# Mutating a nanobody against a Shewanella DUF3024 protein

Target, a DUF3024 domain-containing protein from an unclassified Shewanella: MAISEFEIKRCEKELDKFIDEHRPPVHVRDQLDISYQIENQSVVLFEIRANFRNPSEKLDIPIAKATYVKTQKVWKIYWQKSDLKWHVYEPVATVKHLEDFLNVVGQNEYDCFFS

Starting nanobody, numbered sequentially along the chain: QVQLQESGGGLVQAGGSLRLSCAASRSIFSGFLMNWYRQPPGMQRELVATIGRFGETRYADSVKGRFTISRDRARNTVYLQMNSLKPEDTGVYYCNAVPLIVRKGEEPDYWGQGTQVTVSS

Co-folded model of the target and the binder:
């Protein structure tokens, strides 16, 4: 999938739905939330949390990334380990559709994306 | 699904101490924000203390310096150590667990049933 302006809007619609369905409840959103960013051929999901030293300041912590590989027509799934580098998510390394990536993260079956 | 069970409440004289425990039915370290709330008699529930995924802590101004939130990963338990207790600290104390990502078909967060703390003068 080439990420054109029109395709970006389709991705945003799917991502907005994911955020709406999976974000923490309202009473904690000043402390904890989730968000996304679309960059080039990648979608990155973030944890948003308050900086405990300055609660009005927010920190964006990467959770998971999907990068579209147009030659293979798949999304490669990555997670960020404690070394702050992106590693292939070995339980499900590739998926065909962005929705499949979002389902993988939403289930978090192996607890990789937060540990 | 996570079930939370608070314990350690009771009657204590002003100046005394209590330690509340919140035991979870499964691991709470895979992306949960853990809170203690309290509901004073006739008042709305209020946040008391928070411990985040990385061990960072926050406290309400009214308890800062007297209360300490902590956790024991091996026991799946969060604690609230309450020192120098005042009559104003009287209320029902609730444990709350909030997942970073709410799974489809599951609760948006989890609450215990509460434990009564009564501080007599």
């Amino acid at each position: 999938m080439a990420i054109s302006e029109f395709e970006i809007k389709r991705c945003e619609k799917e991502l907005d739905k994911f955020i709406d369905e999976h974000r923490p409840p309202v009473h904690v959103r000043d402390q904890l939330d989730i968000s996304y960013q679309i960059e080039n051929q990648s979608v990155v999901l973030f944890e948003i949390r308050a900086n405990f030293r300055n609660p009005s300041e927010k920190l964006d912590i990467p959770i998971a990334k999907a990068t579209y590989v147009k030659t293979q027509k798949v999304w490669k799934i990555y997670w960020q380990k404690s070394d702050l580098k992106w590693h292939v998510y070995e339980p499900v390394a590739t998926v065909k559709h962005l929705e499949d990536f979002l389902n993988v993260v939403g289930q978090n079956e192996y607890d990789c994306f937060f540990s | 699904q996570v079930q939370l069970q608070e314990s350690g409440g009771g009657l204590v004289q002003a100046g005394g101490s209590l330690r509340l425990s919140c035991a979870a039915s499964r691991s709470i370290f895979s992306g949960f924000l853990m809170n203690w709330y309290r509901q004073p008699p006739g008042m709305q529930r209020e946040l008391v203390a928070t411990i985040g995924r990385f061990g960072e802590t926050r406290y309400a101004d009214s308890v800062k310096g007297r209360f300490t939130i902590s956790r024991d990963r091996a026991r799946n338990t969060v604690y609230l150590q309450m020192n120098s207790l005042k009559p104003e600290d009287t209320g029902v104390y609730y444990c709350n667990a909030v997942p970073l990502i709410v799974r489809k078909g599951e609760e948006p967060d989890y609450w215990g049933q509460g434990t009564q703390v009564t501080v007599s003068s």

All structures and binding outcomes here are computed predictions, not measurements.

## E56K

As far as predicted binding goes, E56K is highly detrimental. In the parent sequence, CDR2 Glu56 forms a salt bridge with target Arg49 and rests against target Phe52. Lysine reverses the charge, probably turning attraction into repulsion, and the candidate has no reliable bound structure.

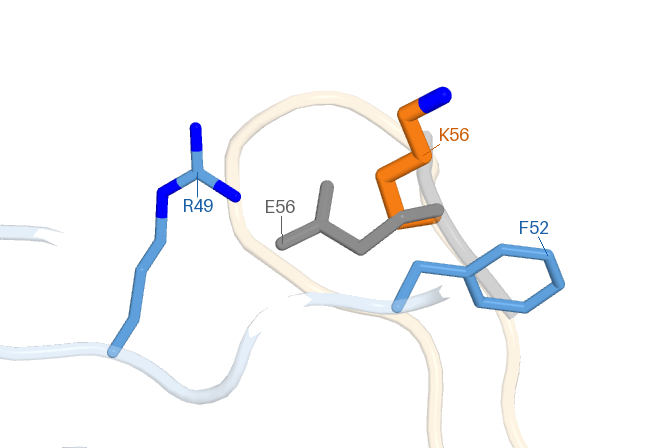
E56K beside target Arg49 and Phe52, with the old side chain gray, the new one orange and target residues blue. In every panel, a dashed line is a polar contact in that particular model; the description keeps to bonds found in a majority of the models.

## S30N/F54L

Logged S30N/F54L. Predicted affinity: maintained. CDR1 Ser30 hydrogen-bonds to target Asp111, whereas asparagine only grazes target Phe114. In CDR2, Phe54 lies against target Arg49 and Ile61, while the smaller leucine just brushes Arg49. The lost contacts appear dispensable, but the parent sequence stays.

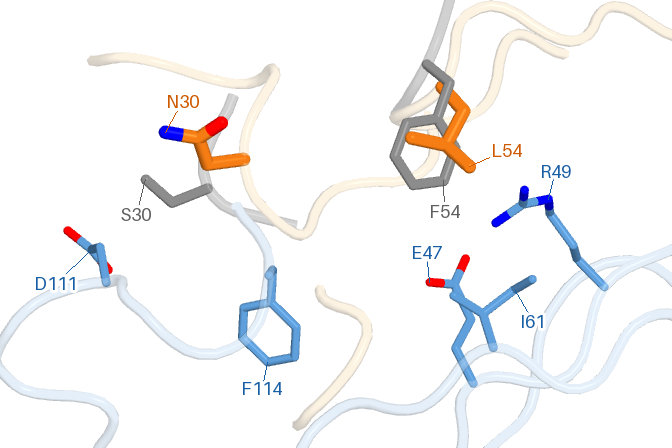
S30N/F54L with target Arg49, Ile61, Asp111 and Phe114.

## R58Y/L100G

Per the model, R58Y/L100G probably lowers affinity. CDR2 Arg58 hardly reaches target Gln31, but CDR3 Leu100 nestles among target Leu32, Ile34, Glu47, Ile63 and Phe114. The candidate cannot be placed with confidence. Glycine would leave that largely hydrophobic patch uncovered, a plausible cause, though Tyr58 may contribute.

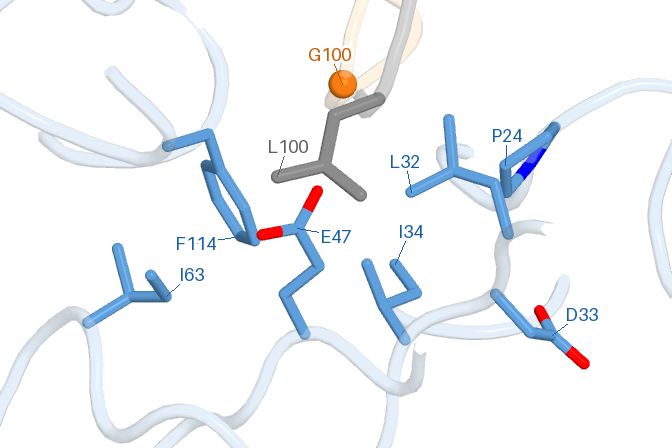
L100G with target Leu32, Ile34, Glu47, Ile63 and Phe114.

## P108S

The P108S candidate is predicted to bind about as well as the parent sequence. Proline and serine at this CDR3 position both sit against target Pro25, so the ring seems unnecessary. The mutation is not kept.

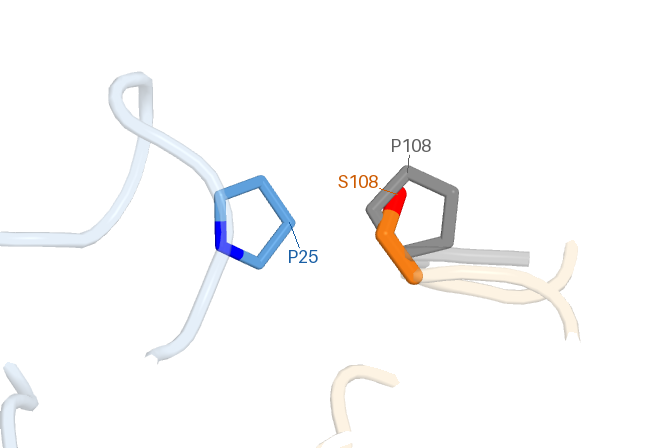
P108S beside target Pro25.

## S30R/E56D/I101L/P108Y

For modelled binding, S30R/E56D/I101L/P108Y is severely detrimental. The mutated binder positions originally meet target Asp111, Arg49, His22 and Pro25, respectively, and no dependable complex emerges afterward. Asp56 keeps its charge, so the bulky Arg30 and Tyr108 or the reshaped Leu101 are likelier causes, but their effects cannot be separated.

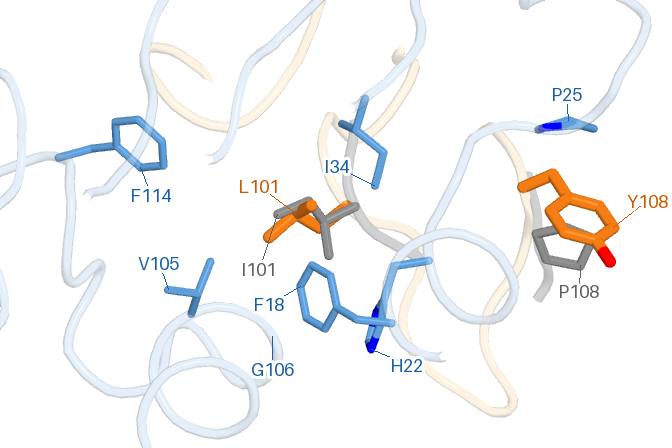
I101L/P108Y with target Phe18, His22, Pro25, Ile34 and Phe114.

## N35Q

Logged N35Q. Predicted affinity: improved. CDR1 Asn35 only skims target Val28 and Gln31. Glutamine is one methylene longer and hydrogen-bonds to Gln31, so extra reach likely explains the gain. It comes even though binder Thr50 loses its own bond to Gln31 and binder Phe54 leaves target Ile61. This candidate becomes the parent sequence.

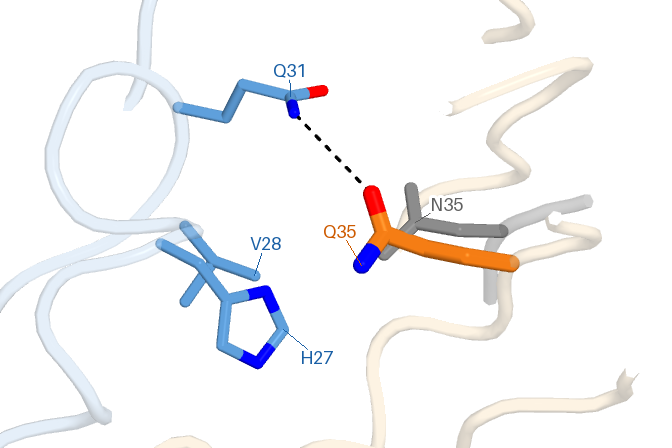
N35Q with target His27, Val28 and Gln31.

## T57D/V102I

The model suggests that T57D/V102I lowers affinity. Binder position 57 stays at the fringe of target Phe52. CDR3 Ile102 keeps valine's backbone hydrogen bonds to target His22 and adds contact with target Arg23 and Pro24. The binder's Thr50 and Phe54 contacts return, while its Tyr37 loses a hydrogen bond to target His27. These mixed changes do not clearly explain the decline.

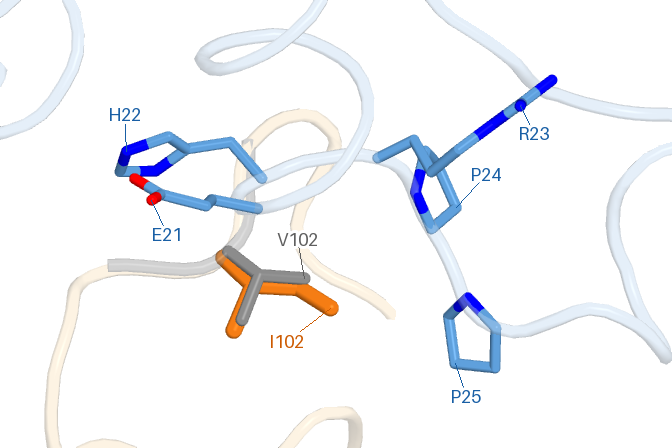
V102I with target His22, Arg23 and Pro24.

## T50H/P108F

The T50H/P108F candidate is predicted to be a much weaker binder than the parent sequence. Binder Thr50 lies just within reach of target Gln31, and binder Pro108 rests on target Pro25. With aromatic rings at both positions, no convincing complex forms. Crowding is plausible: serine is tolerated at 108, whereas both candidates with a large ring there fare badly, though each carries other mutations.

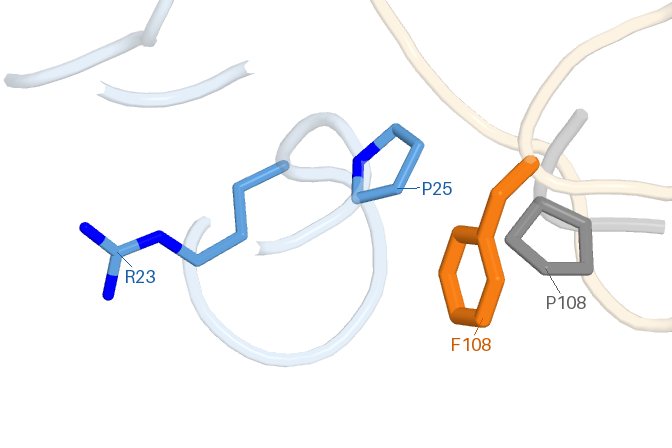
P108F with target Arg23 and Pro25.

## L100V/D109E

In terms of predicted binding, L100V/D109E is beneficial. Binder Val100 gives up leucine's contact with target Ile34 but still covers Leu32, Glu47 and Phe114. The longer CDR3 Glu109 keeps aspartate's hydrogen bond to target His27 and contact with Pro25, and now also lies against His27. Elsewhere, binder Phe54 regains target Ile61 and binder Val98 leaves Pro25. Either mutation could drive the gain, and both enter the parent sequence.

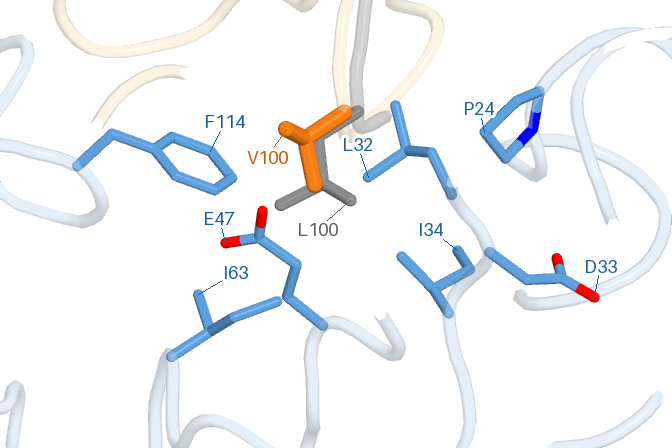
L100V with target Leu32, Ile34, Glu47 and Phe114.

## L33V/V98A

Logged L33V/V98A. Predicted affinity: sharply worsened. CDR1 Leu33 and CDR3 Val98 cover target Leu32 and Val28, respectively, on one face of a helix and just beyond it. Shortening both probably removes too much hydrophobic contact, and the candidate's position on the target becomes uncertain.

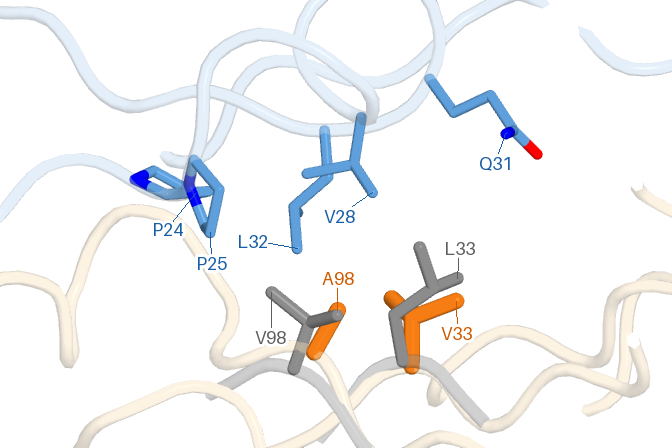
L33V/V98A laid onto the earlier design's pose, with target Pro25, Val28, Gln31 and Leu32.

## G31R/T50E/R58Y/E109T

Per the model, G31R/T50E/R58Y/E109T probably lowers affinity a great deal. Binder Arg31 gains firmer contact with target Phe114, and binder Glu50 trades threonine's hydrogen bond to target Gln31, present again in the parent sequence, for a salt bridge with Arg49. However, binder Tyr58 loses arginine's contact with target Phe52, and binder Thr109 and Tyr37 both lack a hydrogen bond to target His27. Those losses may outweigh the new contacts.

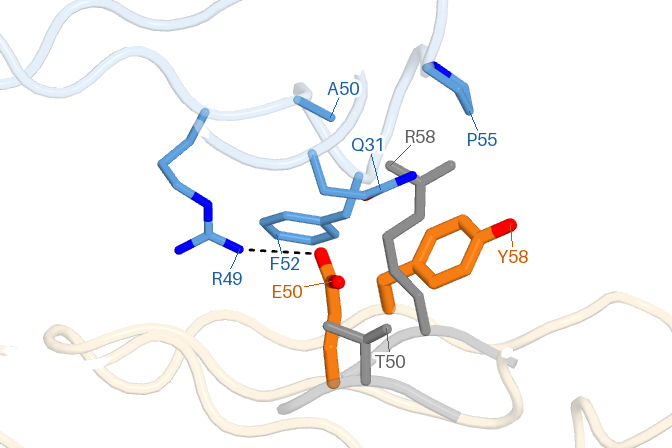
T50E/R58Y with target Gln31, Arg49 and Phe52.

## S30M/L33I/F54H/V100W

The S30M/L33I/F54H/V100W candidate is expected to bind far more weakly than the parent sequence. Binder position 30 shifts from target Phe114 to Ser115, position 33 stays on target Leu32, and His54 keeps target Arg49 but loses Ile61. Binder Tyr37 also loses its bond to target His27. Trp100 reaches only the same target residues as valine, so its bulk may strain the fit, although the contacts identify no single cause.

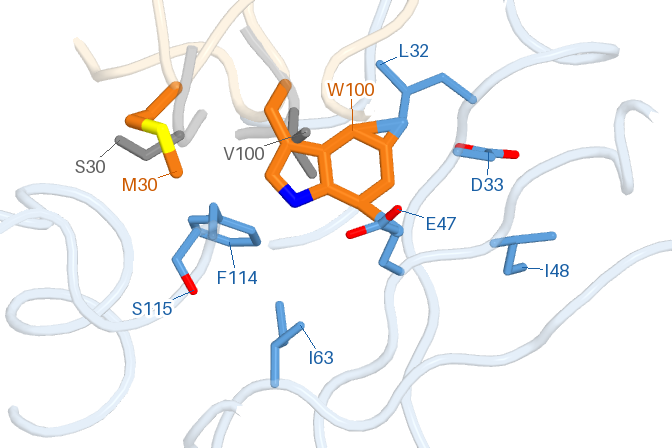
S30M/V100W with target Leu32, Glu47, Phe114 and Ser115.

## E56D

Where predicted binding is concerned, E56D is neutral. The shorter aspartate preserves the salt bridge with target Arg49, suggesting that charge matters more than length here. Binder Val98 gains target Leu32, while binder Tyr37 loses its bond to target His27. The parent sequence is unchanged.

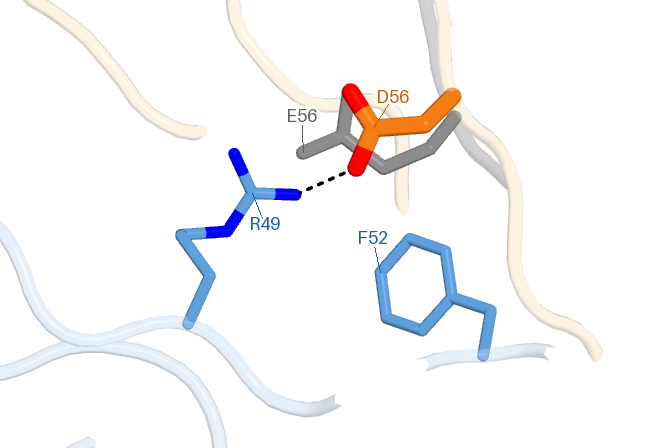
E56D with target Arg49 and Phe52.

## P108S

Logged P108S, this time on the updated parent sequence. Predicted affinity: maintained. Serine again takes over proline's contact with target Pro25, and binder Arg26 gains a salt bridge with target Asp111. The bond from binder Tyr37 to target His27 disappears in this neutral candidate too, so its loss alone is unlikely to explain the earlier declines. The mutation is not adopted.

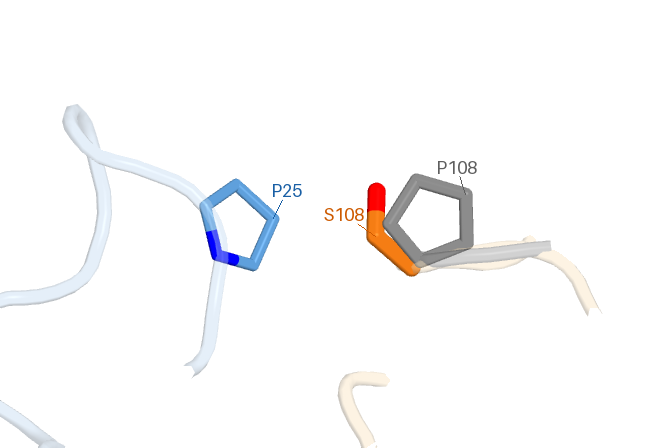
P108S next to target Pro25.

## E56D/V100L/I101L/E109D

According to the model, E56D/V100L/I101L/E109D probably weakens binding greatly. Binder Asp56 holds its salt bridge with target Arg49. Binder Leu100 regains target Ile34 and Ile63, and Leu101 adds target Ile34 and Val105 to isoleucine's contacts with Phe18, His22 and Phe114. Binder Asp109 and Arg53 pack less against target His27 and Glu47, respectively. Undoing the beneficial L100V/D109E pair likely costs something, and Leu101 may too, despite the broader hydrophobic contact.

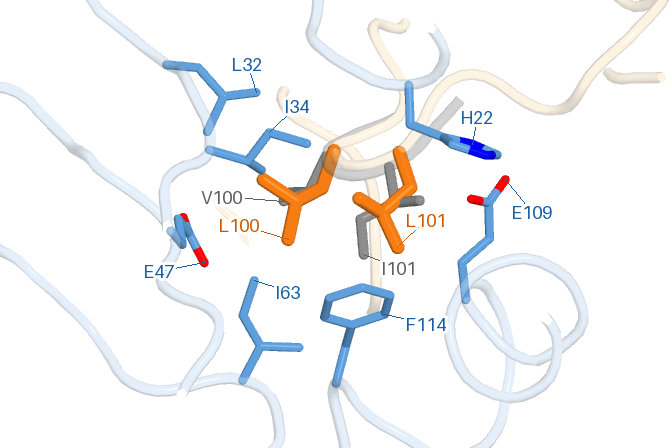
V100L/I101L with target His22, Leu32, Ile34, Ile63 and Phe114.

## E56D/R58Q/V102P/P108S

The E56D/R58Q/V102P/P108S candidate is predicted to be a stronger binder than the parent sequence. Binder Asp56, Gln58 and Ser108 preserve the contacts with target Arg49, Phe52 and Pro25, respectively. Pro102 stays against target His22 but loses valine's backbone hydrogen bonds, and binder Arg103 loses one to target Gln107. Binder Leu47, Val98 and Ile101 gain contact with target Gln31, Leu32 and Ile34, respectively.

E56D and P108S are each neutral alone, which points to R58Q, V102P or the combination. Proline may stiffen CDR3 in a useful shape. All four mutations carry forward.

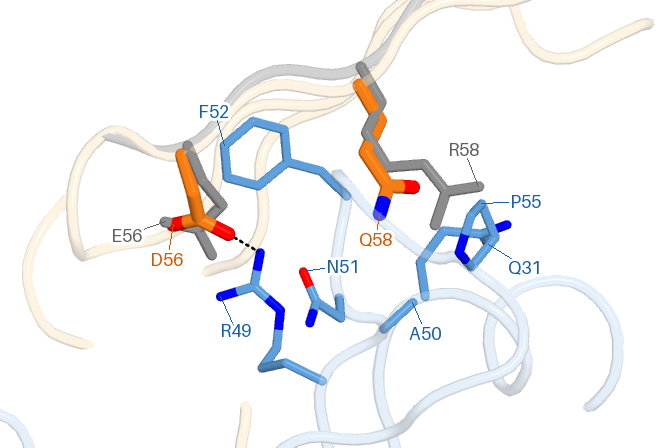
E56D/R58Q with target Gln31, Arg49 and Phe52.

## L33F/R53A/D56T/R103T

As far as modelled binding goes, L33F/R53A/D56T/R103T is very detrimental. Binder Phe33 adds target Val28 to leucine's contacts, but Ala53, Thr56 and Thr103 forfeit the salt bridges to target Glu47, Arg49 and Asp111, respectively. Hydrogen bonds to the target backbone at Phe114 and Asn108 go too. Binder Ser30 and Arg73 pick up Asp111, apparently too little to replace the lost charge pairing.

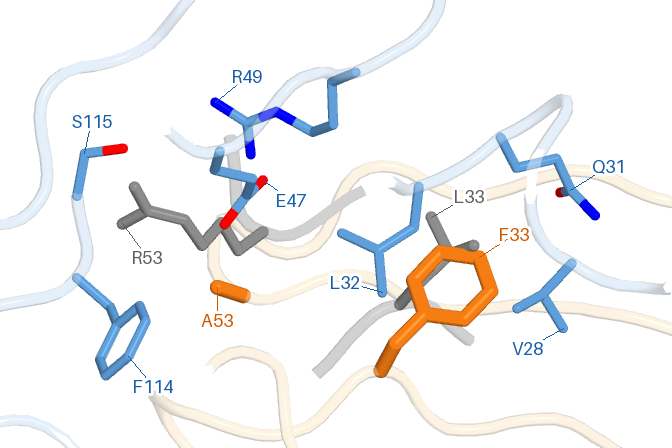
L33F/R53A with target Val28, Leu32, Glu47 and Phe114.

## P99F/I101L

Logged P99F/I101L. Predicted affinity: greatly worsened. CDR3 Phe99, like proline, scarcely meets target Leu32, and binder Leu101 swaps target Ile34 for Val105. Binder Arg53 and Tyr37 lose hydrogen bonds to target Phe114 and His27. Removing proline's constraint or isoleucine's beta branch may reshape the loop. Every candidate containing I101L does much worse in the model, though it is never tested alone.

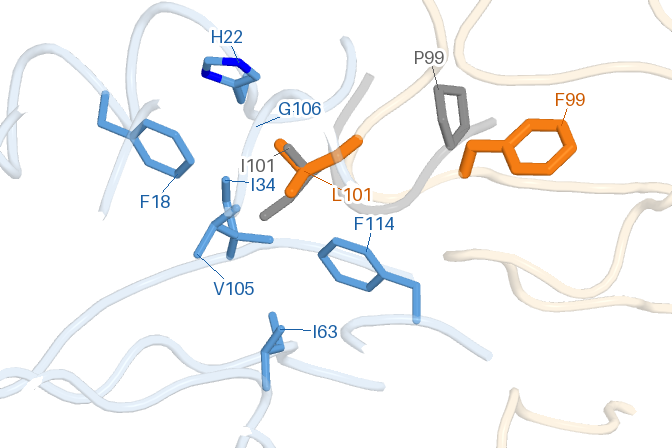
P99F/I101L with target Phe18, His22, Ile34, Val105 and Phe114.

## What the predictions favor

The best design is N35Q/E56D/R58Q/L100V/V102P/P108S/D109E, with a confidently modelled interface and far better predicted binding than the start.

Its sequence: QVQLQESGGGLVQAGGSLRLSCAASRSIFSGFLMQWYRQPPGMQRELVATIGRFGDTQYADSVKGRFTISRDRARNTVYLQMNSLKPEDTGVYYCNAVPVIPRKGEESEYWGQGTQVTVSS

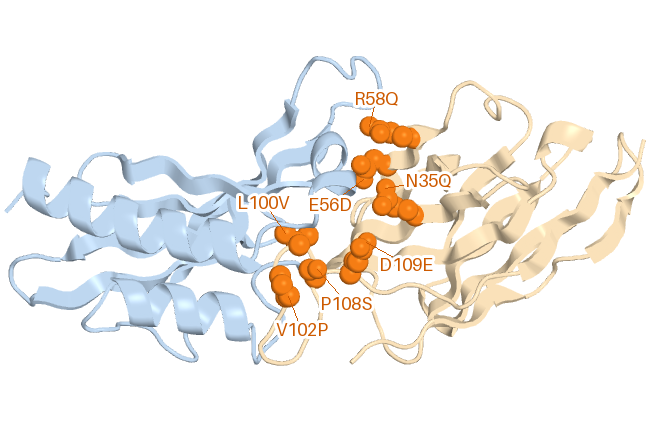
The whole final complex, with the target pale blue, the binder pale orange and side chains that differ from the start as orange spheres.

The predictions favor moderately sized hydrophobic side chains at the center. Binder Leu33, Val98 and Val100 gather around target Leu32, while Ile101 covers target Phe18, His22, Ile34 and Phe114. Binder Pro102 suits the surface at His22 even without backbone hydrogen bonds.

Around this core, the model favors complementary charges: aspartate or glutamate at binder 56 for target Arg49, and arginine at 53 and 103 for target Glu47 and Asp111. Binder Glu109 and Tyr37 hydrogen-bond to target His27. Glutamine is favored at 35, though its bond to target Gln31 is not evident in the final complex. Binder Gln58 fits against target Phe52, and proline or serine at 108 serves for target Pro25.

The clearest thing to avoid is a positive charge at binder 56. Evidence from combined mutations also argues against removing the salt bridges, shrinking 33 and 98 together, glycine or tryptophan at 100, leucine at 101, and large aromatic rings at 99 or 108.